Antibody Fv variants against peptide methionine sulfoxide reductase

The target is a bacterial peptide methionine sulfoxide reductase: MVDRVPEGWTVVAYEGRSYGLTRTTRVHGQSISISAEELGGDDLISANVYRTRKAEHLRPCEVSEAKVLAFLRGWTPA

The starting Fv, with heavy chain (HC) and light chain (LC) each numbered sequentially: VH: QVQLVQSGAEVKKPGASVKVSCKAFGYTFINNVIHWVRQAPGQGLEWVGWINPRKGRTNYAQKFQGRVTMTRDTSISTAYMELSRLRSDDTAVYYCARFLTKDLAFDIWGQGTMVTVSS VL: DIQMTQSPSSVSASVGDRVTIACRASESVSRLVNWYQQRPGKAPQLLIYAASNLQSGVPSRFSGSGSGTDFTLTINSLQPEDFATYYCQQGLRAPSTFGGGTKLEIK

Backbone model:
Amino acid sequence: MVDRVPEGWTVVAYEGRSYGLTRTTRVHGQSISISAEELGGDDLISANVYRTRKAEHLRPCEVSEAKVLAFLRGWTPA
Amino acid sequence: QVQLVQSGAEVKKPGASVKVSCKAFGYTFINNVIHWVRQAPGQGLEWVGWINPRKGRTNYAQKFQGRVTMTRDTSISTAYMELSRLRSDDTAVYYCARFLTKDLAFDIWGQGTMVTVSS
Amino acid sequence: DIQMTQSPSSVSASVGDRVTIACRASESVSRLVNWYQQRPGKAPQLLIYAASNLQSGVPSRFSGSGSGTDFTLTINSLQPEDFATYYCQQGLRAPSTFGGGTKLEIK
């Protein structure tokens, strides 16, 4: 799910609106920051992803986990 | 009428800084990202970065990272680009441009600000 | 970074001619290629957005096409006011990158 997000900033579509989707990968790929900012609006989806030997751990930032997962599943190329 | 009006030409010495302003008219300033693009004399267009005036988020081209700062003042609908540690190869016309959200394109450009860096 | 390779770098043509300018992206940019006209001493002006959509106020003799990596701008029935430099630009990813430009000279 996170693996399809391009590193850096990309214009994407979600639910008929445009977002600036940013991925920043740190710590040899073990820490990933995801941010999607609605262009021309107030929506913001933000989360950190931490990868261990066993699993990925999603840490939403001031948004529900359900909202983050819906975005990560539903965004499309612009 | 929708327009972007930029500050006037600047002549600077190497090592100095310059701050270019870009005032928006005729639309809601926080609704569109402002991009900065420069053009050296006789050359093509080079992207510098963007600022989203709503929350002040920015993104800079790697070659300018650490030397450029983009800010805005929403109370006067104005975006700013400051470039520090100027070099002669920073001599260019600097444009601000509105990124129109619906079209995903630069539909309105400022008139440009010539920055000349010479000793 | 996505490179935009624009060709030709210059073209000389007569009023009434059809001119085609090509732009190739180093990787897919979907349909997010825009075209700009820049007259000498002036700021660029948007002609075409999202590969093929004509900006309001732009004459219908301008058209654009393409998707993925290969894009074209076409000027049908060239007019004297079309003397300018033309740039393609990809708007999909930062850094937003431009083609090298095509200088159109009218004979």

All structures and effects on binding described here are computational predictions, and none has been confirmed by experiment.

The first variant carries HC Leu104→Ile, in CDR-H3, and its predicted binding is far weaker than that of the starting design. The leucine rests against Val11 in a target strand, whereas the isoleucine variant cannot be placed on the target with confidence. The two side chains are equal in size, which suggests that the position of the branch matters.

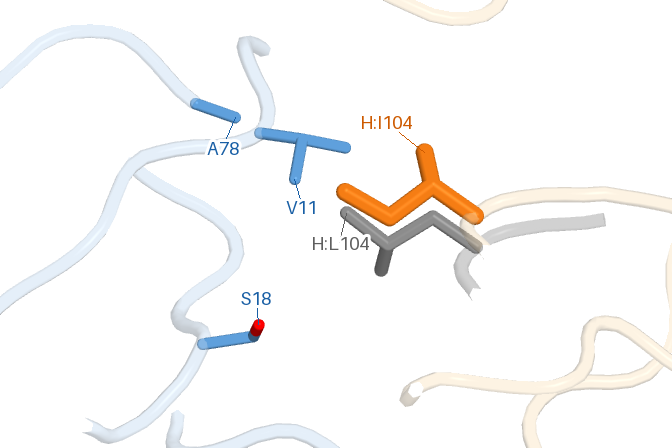
HC Leu104→Ile is shown with the old side chain in gray, the new one in orange, and target Val11, Ser18 and Ala78 in blue. Dashes in these pictures mark polar contacts in a single prediction; the text follows the consensus of the predictions, so the two can differ.

When LC Ala94→Trp is introduced into CDR-L3 of the starting design, predicted binding is greatly weakened. The alanine lies against target Trp9, and their backbones share a hydrogen bond. No reliable arrangement emerges with tryptophan, whose bulk may keep the two backbones apart.

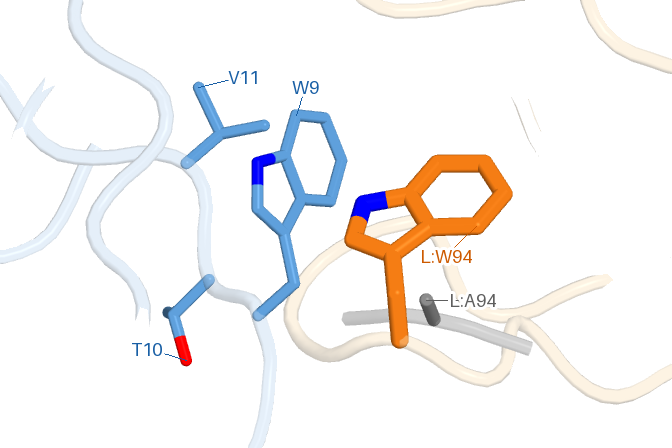
LC Ala94→Trp is shown with target Trp9, Thr10 and Val11.

On making LC Arg93→Tyr, one position earlier in CDR-L3, computed binding goes down sharply. The arginine hydrogen-bonds to the backbone of target Glu7 and to target Thr10, which it also leans on. The tyrosine variant's placement is uncertain, and a rigid ring with one hydroxyl probably cannot serve both partners as a long, flexible arginine does.

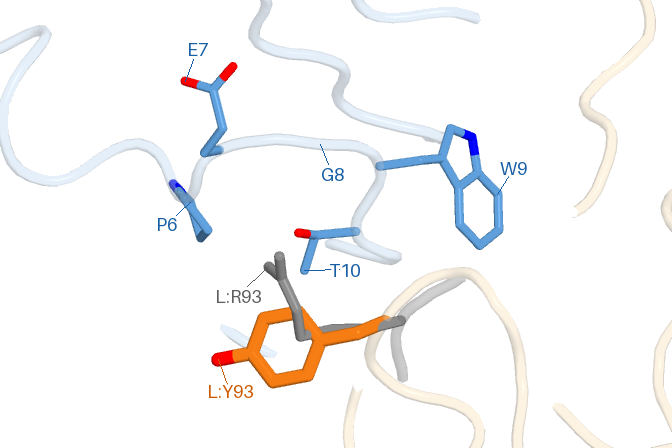
LC Arg93→Tyr is shown with the target stretch from Pro6 to Thr10.

The LC Ser30→Asp form of the binder is predicted to grip the target much less tightly. This CDR-L1 serine hydrogen-bonds to the backbone of Ala78, the last residue of the target sequence, and with aspartate the complex is poorly defined. A carboxylate cannot donate a hydrogen bond as a hydroxyl can, and it may be repelled by nearby backbone oxygens.

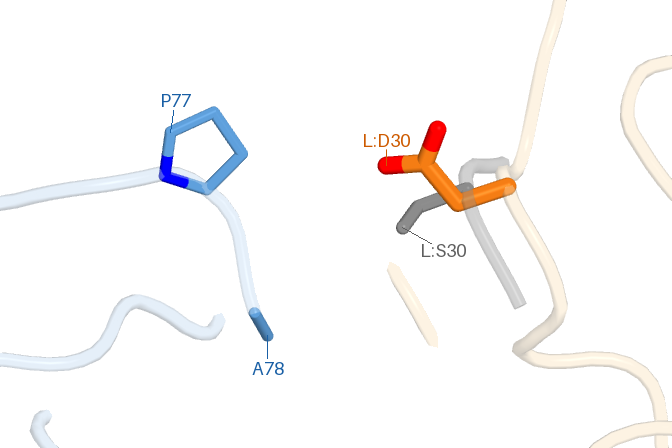
LC Ser30→Asp is shown with target Pro77 and Ala78.

With LC Gly91→Phe, in CDR-L3, the modelled complex seems far more loosely bound. The glycine only grazes target Val11, and the variant has no dependable binding mode from which to read new contacts. One plausible explanation is that a phenyl ring needs more room than this part of the loop offers.

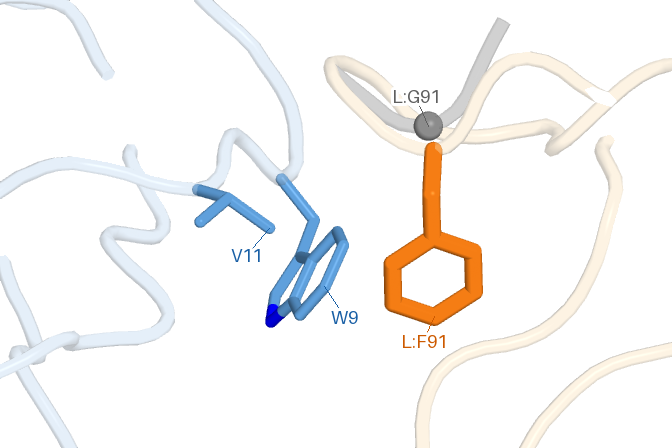
LC Gly91→Phe is shown with target Trp9 and Val11.

Under HC Leu104→Phe, predicted binding to the target is much worse. The leucine's contact with target Val11 gives way to an unresolved interface. Since isoleucine also fares badly, hydrophobicity alone appears insufficient here, and the site seems to favor the particular shape of leucine.

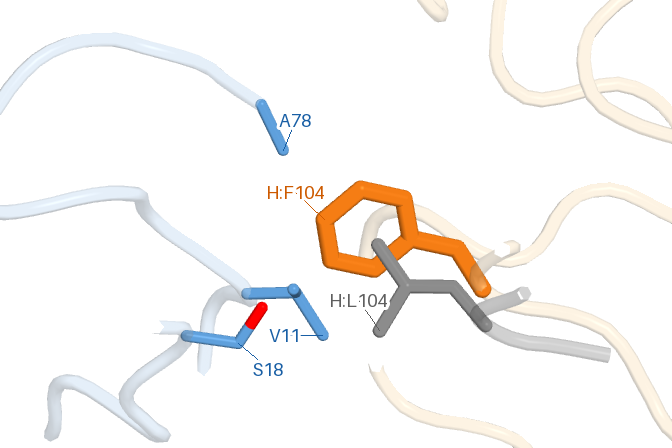
HC Leu104→Phe is shown with target Val11, Ser18 and Ala78.

The next variant assessed is HC Phe99→Thr, in CDR-H3, and its computed binding is far weaker than that of the starting design. The phenylalanine makes only marginal contact with target Val11 and Leu39, yet with threonine the Fv finds no convincing position. Such light contacts do not explain so large a loss, though the ring may support the shape of CDR-H3.

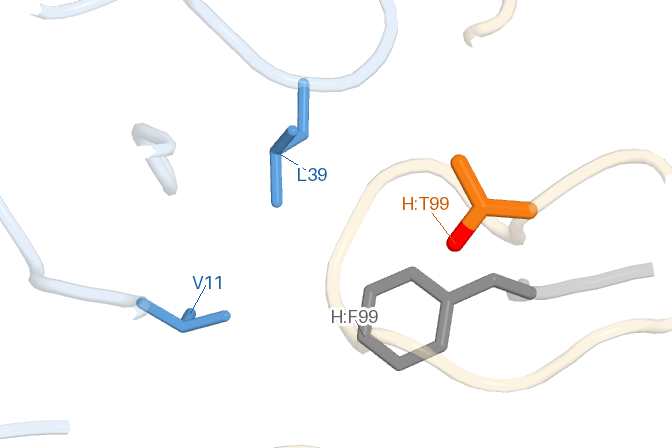
HC Phe99→Thr is shown with target Val11 and Leu39.

When HC Asn52→Leu is introduced into CDR-H2, predicted binding is left essentially unchanged. The asparagine both touches target Glu37 and hydrogen-bonds to it, while leucine keeps only the close contact. That hydrogen bond may add little, or leucine's packing may make up for it. The substitution is not carried forward.

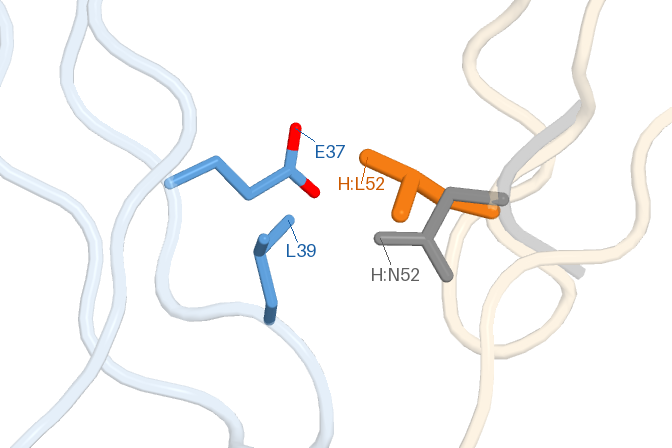
HC Asn52→Leu is shown with target Glu37 and Leu39.

For LC Gly91→Tyr, computed binding goes down steeply. In place of glycine's faint contact with target Val11, there is no trustworthy model of the interface. The result matches that of phenylalanine and suggests that an aromatic ring is too large here, with or without a hydroxyl.

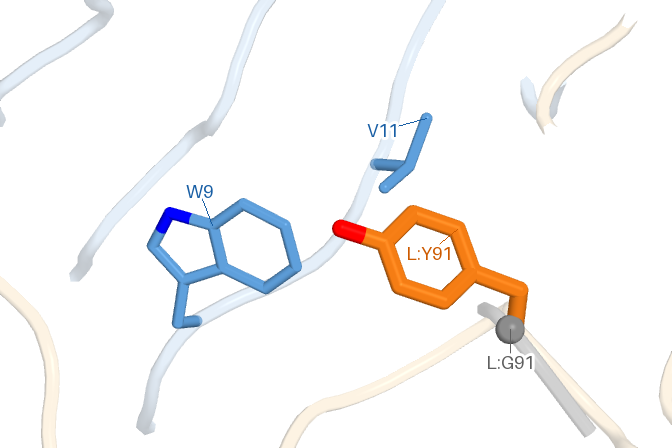
LC Gly91→Tyr is shown with target Trp9 and Val11.

The HC Arg57→His form is expected to grip the target about as tightly as the starting design. This CDR-H2 arginine hydrogen-bonds to target Ser35 and lies along target Glu37, forming a salt bridge with it. Histidine gives up the Ser35 bond and the salt bridge but stays against Glu37 and hydrogen-bonds to it, apparently an even exchange. Arginine is retained.

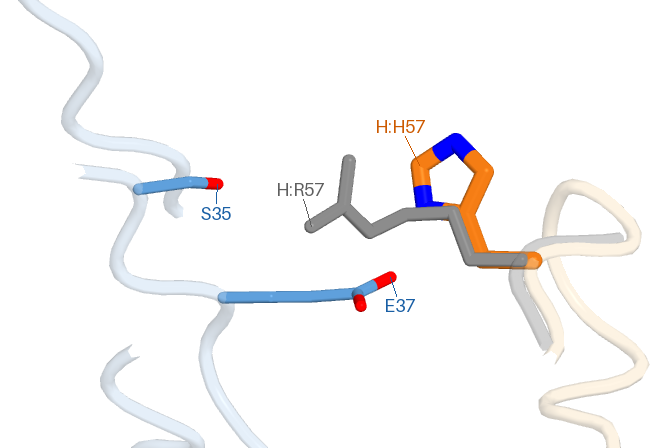
HC Arg57→His is shown with target Ser35 and Glu37.

With HC Arg57→Gly, the predicted complex seems more loosely bound. Glycine has no side chain to reach target Ser35 or Glu37, and the Fv's position becomes uncertain. Taken with the histidine result, this suggests that the position needs a side chain that engages Glu37, though not necessarily through a salt bridge.

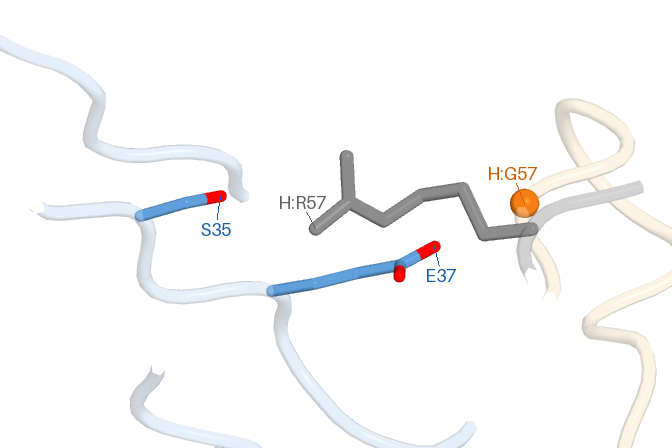
HC Arg57→Gly is shown with target Ser35 and Glu37.

Under HC Thr101→Val, in CDR-H3, predicted binding is better. Both residues sit against Leu39 in a target loop. Valine has nearly the shape of threonine but carries a methyl in place of the hydroxyl, which probably suits a nonpolar neighbor better. This variant replaces the starting design as the best design so far.

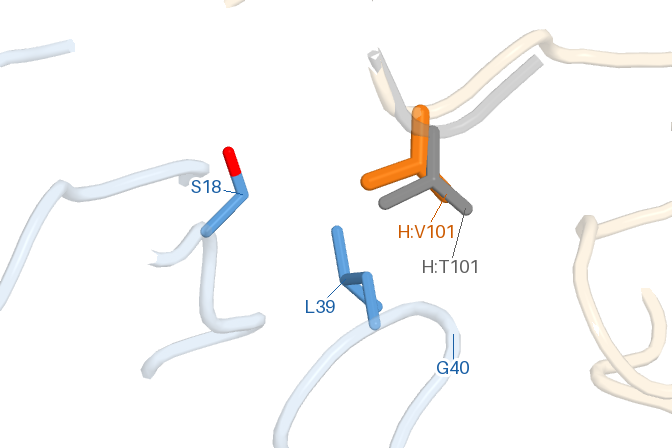
HC Thr101→Val is shown with target Ser18, Leu39 and Gly40.

LC Arg93→Gly is assessed on that new background, and its predicted binding is far weaker than that of the best design so far. The side chain that bonds to the target's Glu7 backbone and Thr10 is gone, and no reliable complex is obtained. With both glycine and tyrosine faring poorly, arginine's reach and hydrogen-bond donors seem to be what counts.

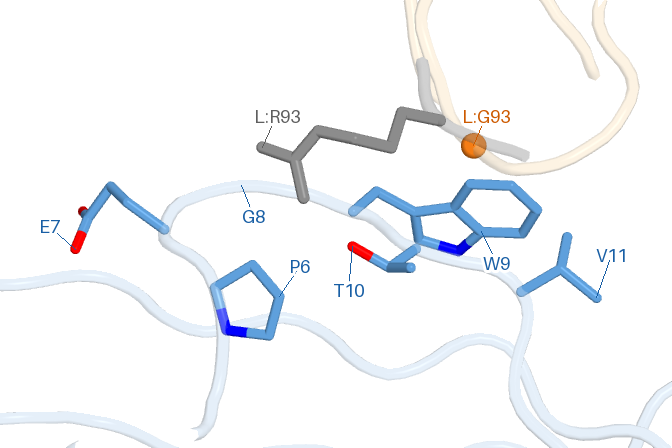
LC Arg93→Gly is shown with target Pro6 to Val11, the variant overlaid on the earlier design's pose.

When HC Val33→Leu is introduced into CDR-H1 of the best design so far, computed binding is improved. Valine scarcely reaches target Leu39, whereas the longer leucine settles against both Leu39 and target Trp9. The extra carbon likely fills space between these hydrophobic side chains. The substitution is carried forward along with HC Val101.

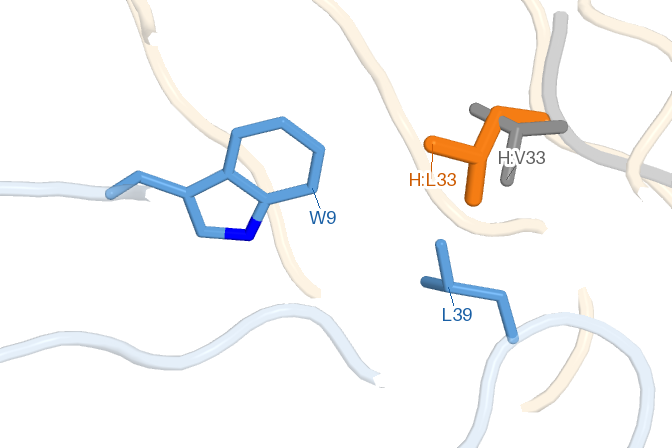
HC Val33→Leu is shown with target Trp9 and Leu39.

After HC Arg54→His, in CDR-H2, predicted binding goes down. The arginine hydrogen-bonds to the backbones of target Gly40 and Gly41, lies against Gly41 and Asp42, and forms a salt bridge with Asp42. Histidine touches all three and keeps the Gly40 bond, but loses the Gly41 bond and the salt bridge. Elsewhere, HC Leu33 loses its contact with target Trp9. A shorter, mostly neutral side chain seems a poorer match for this acidic loop, and arginine stays.

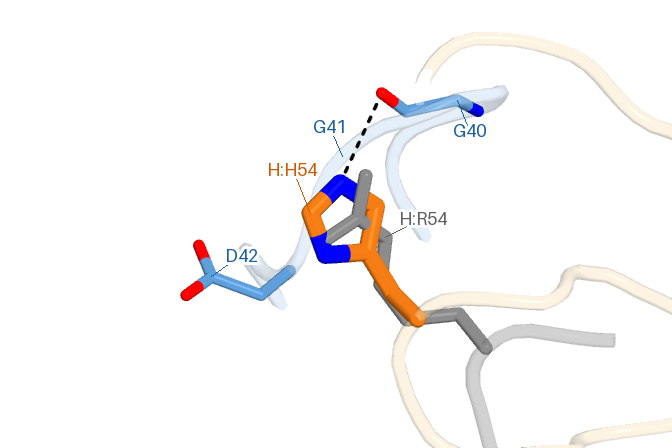
HC Arg54→His is shown with target Gly40, Gly41 and Asp42.

The LC Gly91→Val form is predicted to grip the target more tightly than the best design so far. Like glycine, valine only brushes target Val11, and the contact between HC Leu33 and target Trp9 is lost, so the contacts do not explain the gain. A compact side chain may steady CDR-L3 or fill a space too small for an aromatic ring. It joins HC Leu33 and HC Val101 in the best design so far.

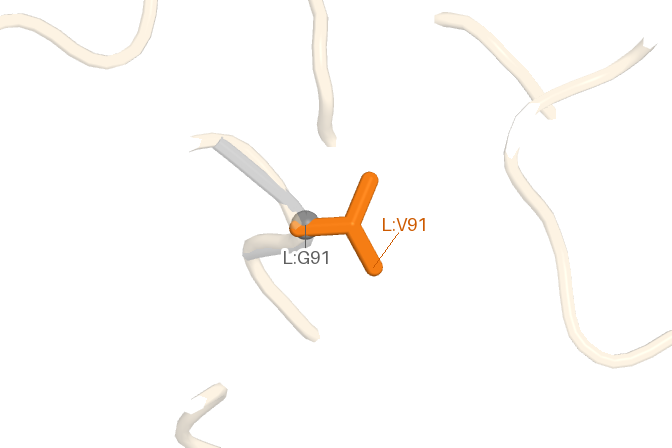
LC Gly91→Val is shown with no target residue near enough to be drawn.

With HC Arg54→Lys, the modelled complex seems more loosely bound. Lysine keeps the salt bridge to target Asp42 and the contact with target Gly41, but makes neither backbone hydrogen bond and no longer nestles against Asp42. Together with the histidine result, this implies that the loop favors arginine's combination of charge and several donors. Lysine is not kept.

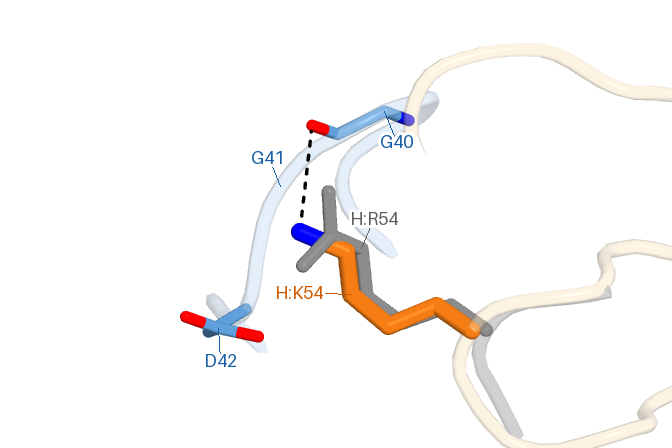
HC Arg54→Lys is shown with target Gly40, Gly41 and Asp42.

Under HC Asn31→Ser, in CDR-H1, predicted binding is essentially unaffected. Either residue makes only glancing contact with target Gly40, consistent with a position at the rim of the interface that contributes little. Asparagine stays.

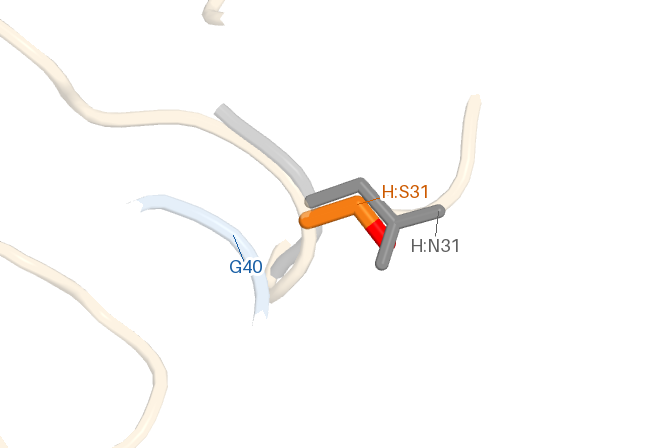
HC Asn31→Ser is shown with target Gly40.

The best design overall combines HC Val33→Leu, HC Thr101→Val and LC Gly91→Val. It is predicted to bind far better than the starting design, and its interface is modelled with confidence.

Its sequence is: VH: QVQLVQSGAEVKKPGASVKVSCKAFGYTFINNLIHWVRQAPGQGLEWVGWINPRKGRTNYAQKFQGRVTMTRDTSISTAYMELSRLRSDDTAVYYCARFLVKDLAFDIWGQGTMVTVSS VL: DIQMTQSPSSVSASVGDRVTIACRASESVSRLVNWYQQRPGKAPQLLIYAASNLQSGVPSRFSGSGSGTDFTLTINSLQPEDFATYYCQQVLRAPSTFGGGTKLEIK

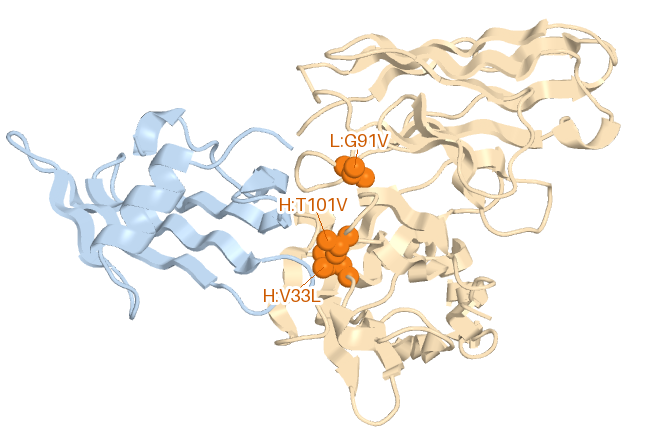
The whole final complex is shown with the target in pale blue, the binder in pale orange and the side chains that differ from the start as orange spheres.

The predictions favor a binder that holds CDR-L3 close to the target strand running from Trp9 to Val11. LC Leu92 and LC Ala94 pair their backbones with target Val11 and Trp9 respectively, and LC Arg93 adds hydrogen bonds to target Thr10 and the Glu7 backbone. At the end of the target chain, Ala78 is met by LC Leu32 and by a hydrogen bond from LC Ser30, where serine is strongly preferred to aspartate.

The target's hydrophobic residues are best matched by closely sized nonpolar side chains: HC Leu104 on Val11, and HC Leu33 and HC Val101 on Leu39, with HC Trp50 covering Trp9. Phenylalanine at HC 99 and valine at LC 91 are favored despite little direct contact. Among the target's acidic residues, Asp42 and the glycines before it are best served by arginine at HC 54. Target Glu37 is more permissive, accepting arginine or histidine at HC 57 and asparagine or leucine at HC 52.

The predictions disfavor aromatic rings at LC 91, 93 and 94, isoleucine or phenylalanine at HC 104, and a negative charge at LC 30. They also weigh against reducing LC Arg93 or HC Arg57 to glycine, shrinking HC Phe99 to threonine, and treating lysine or histidine as equivalent to HC Arg54.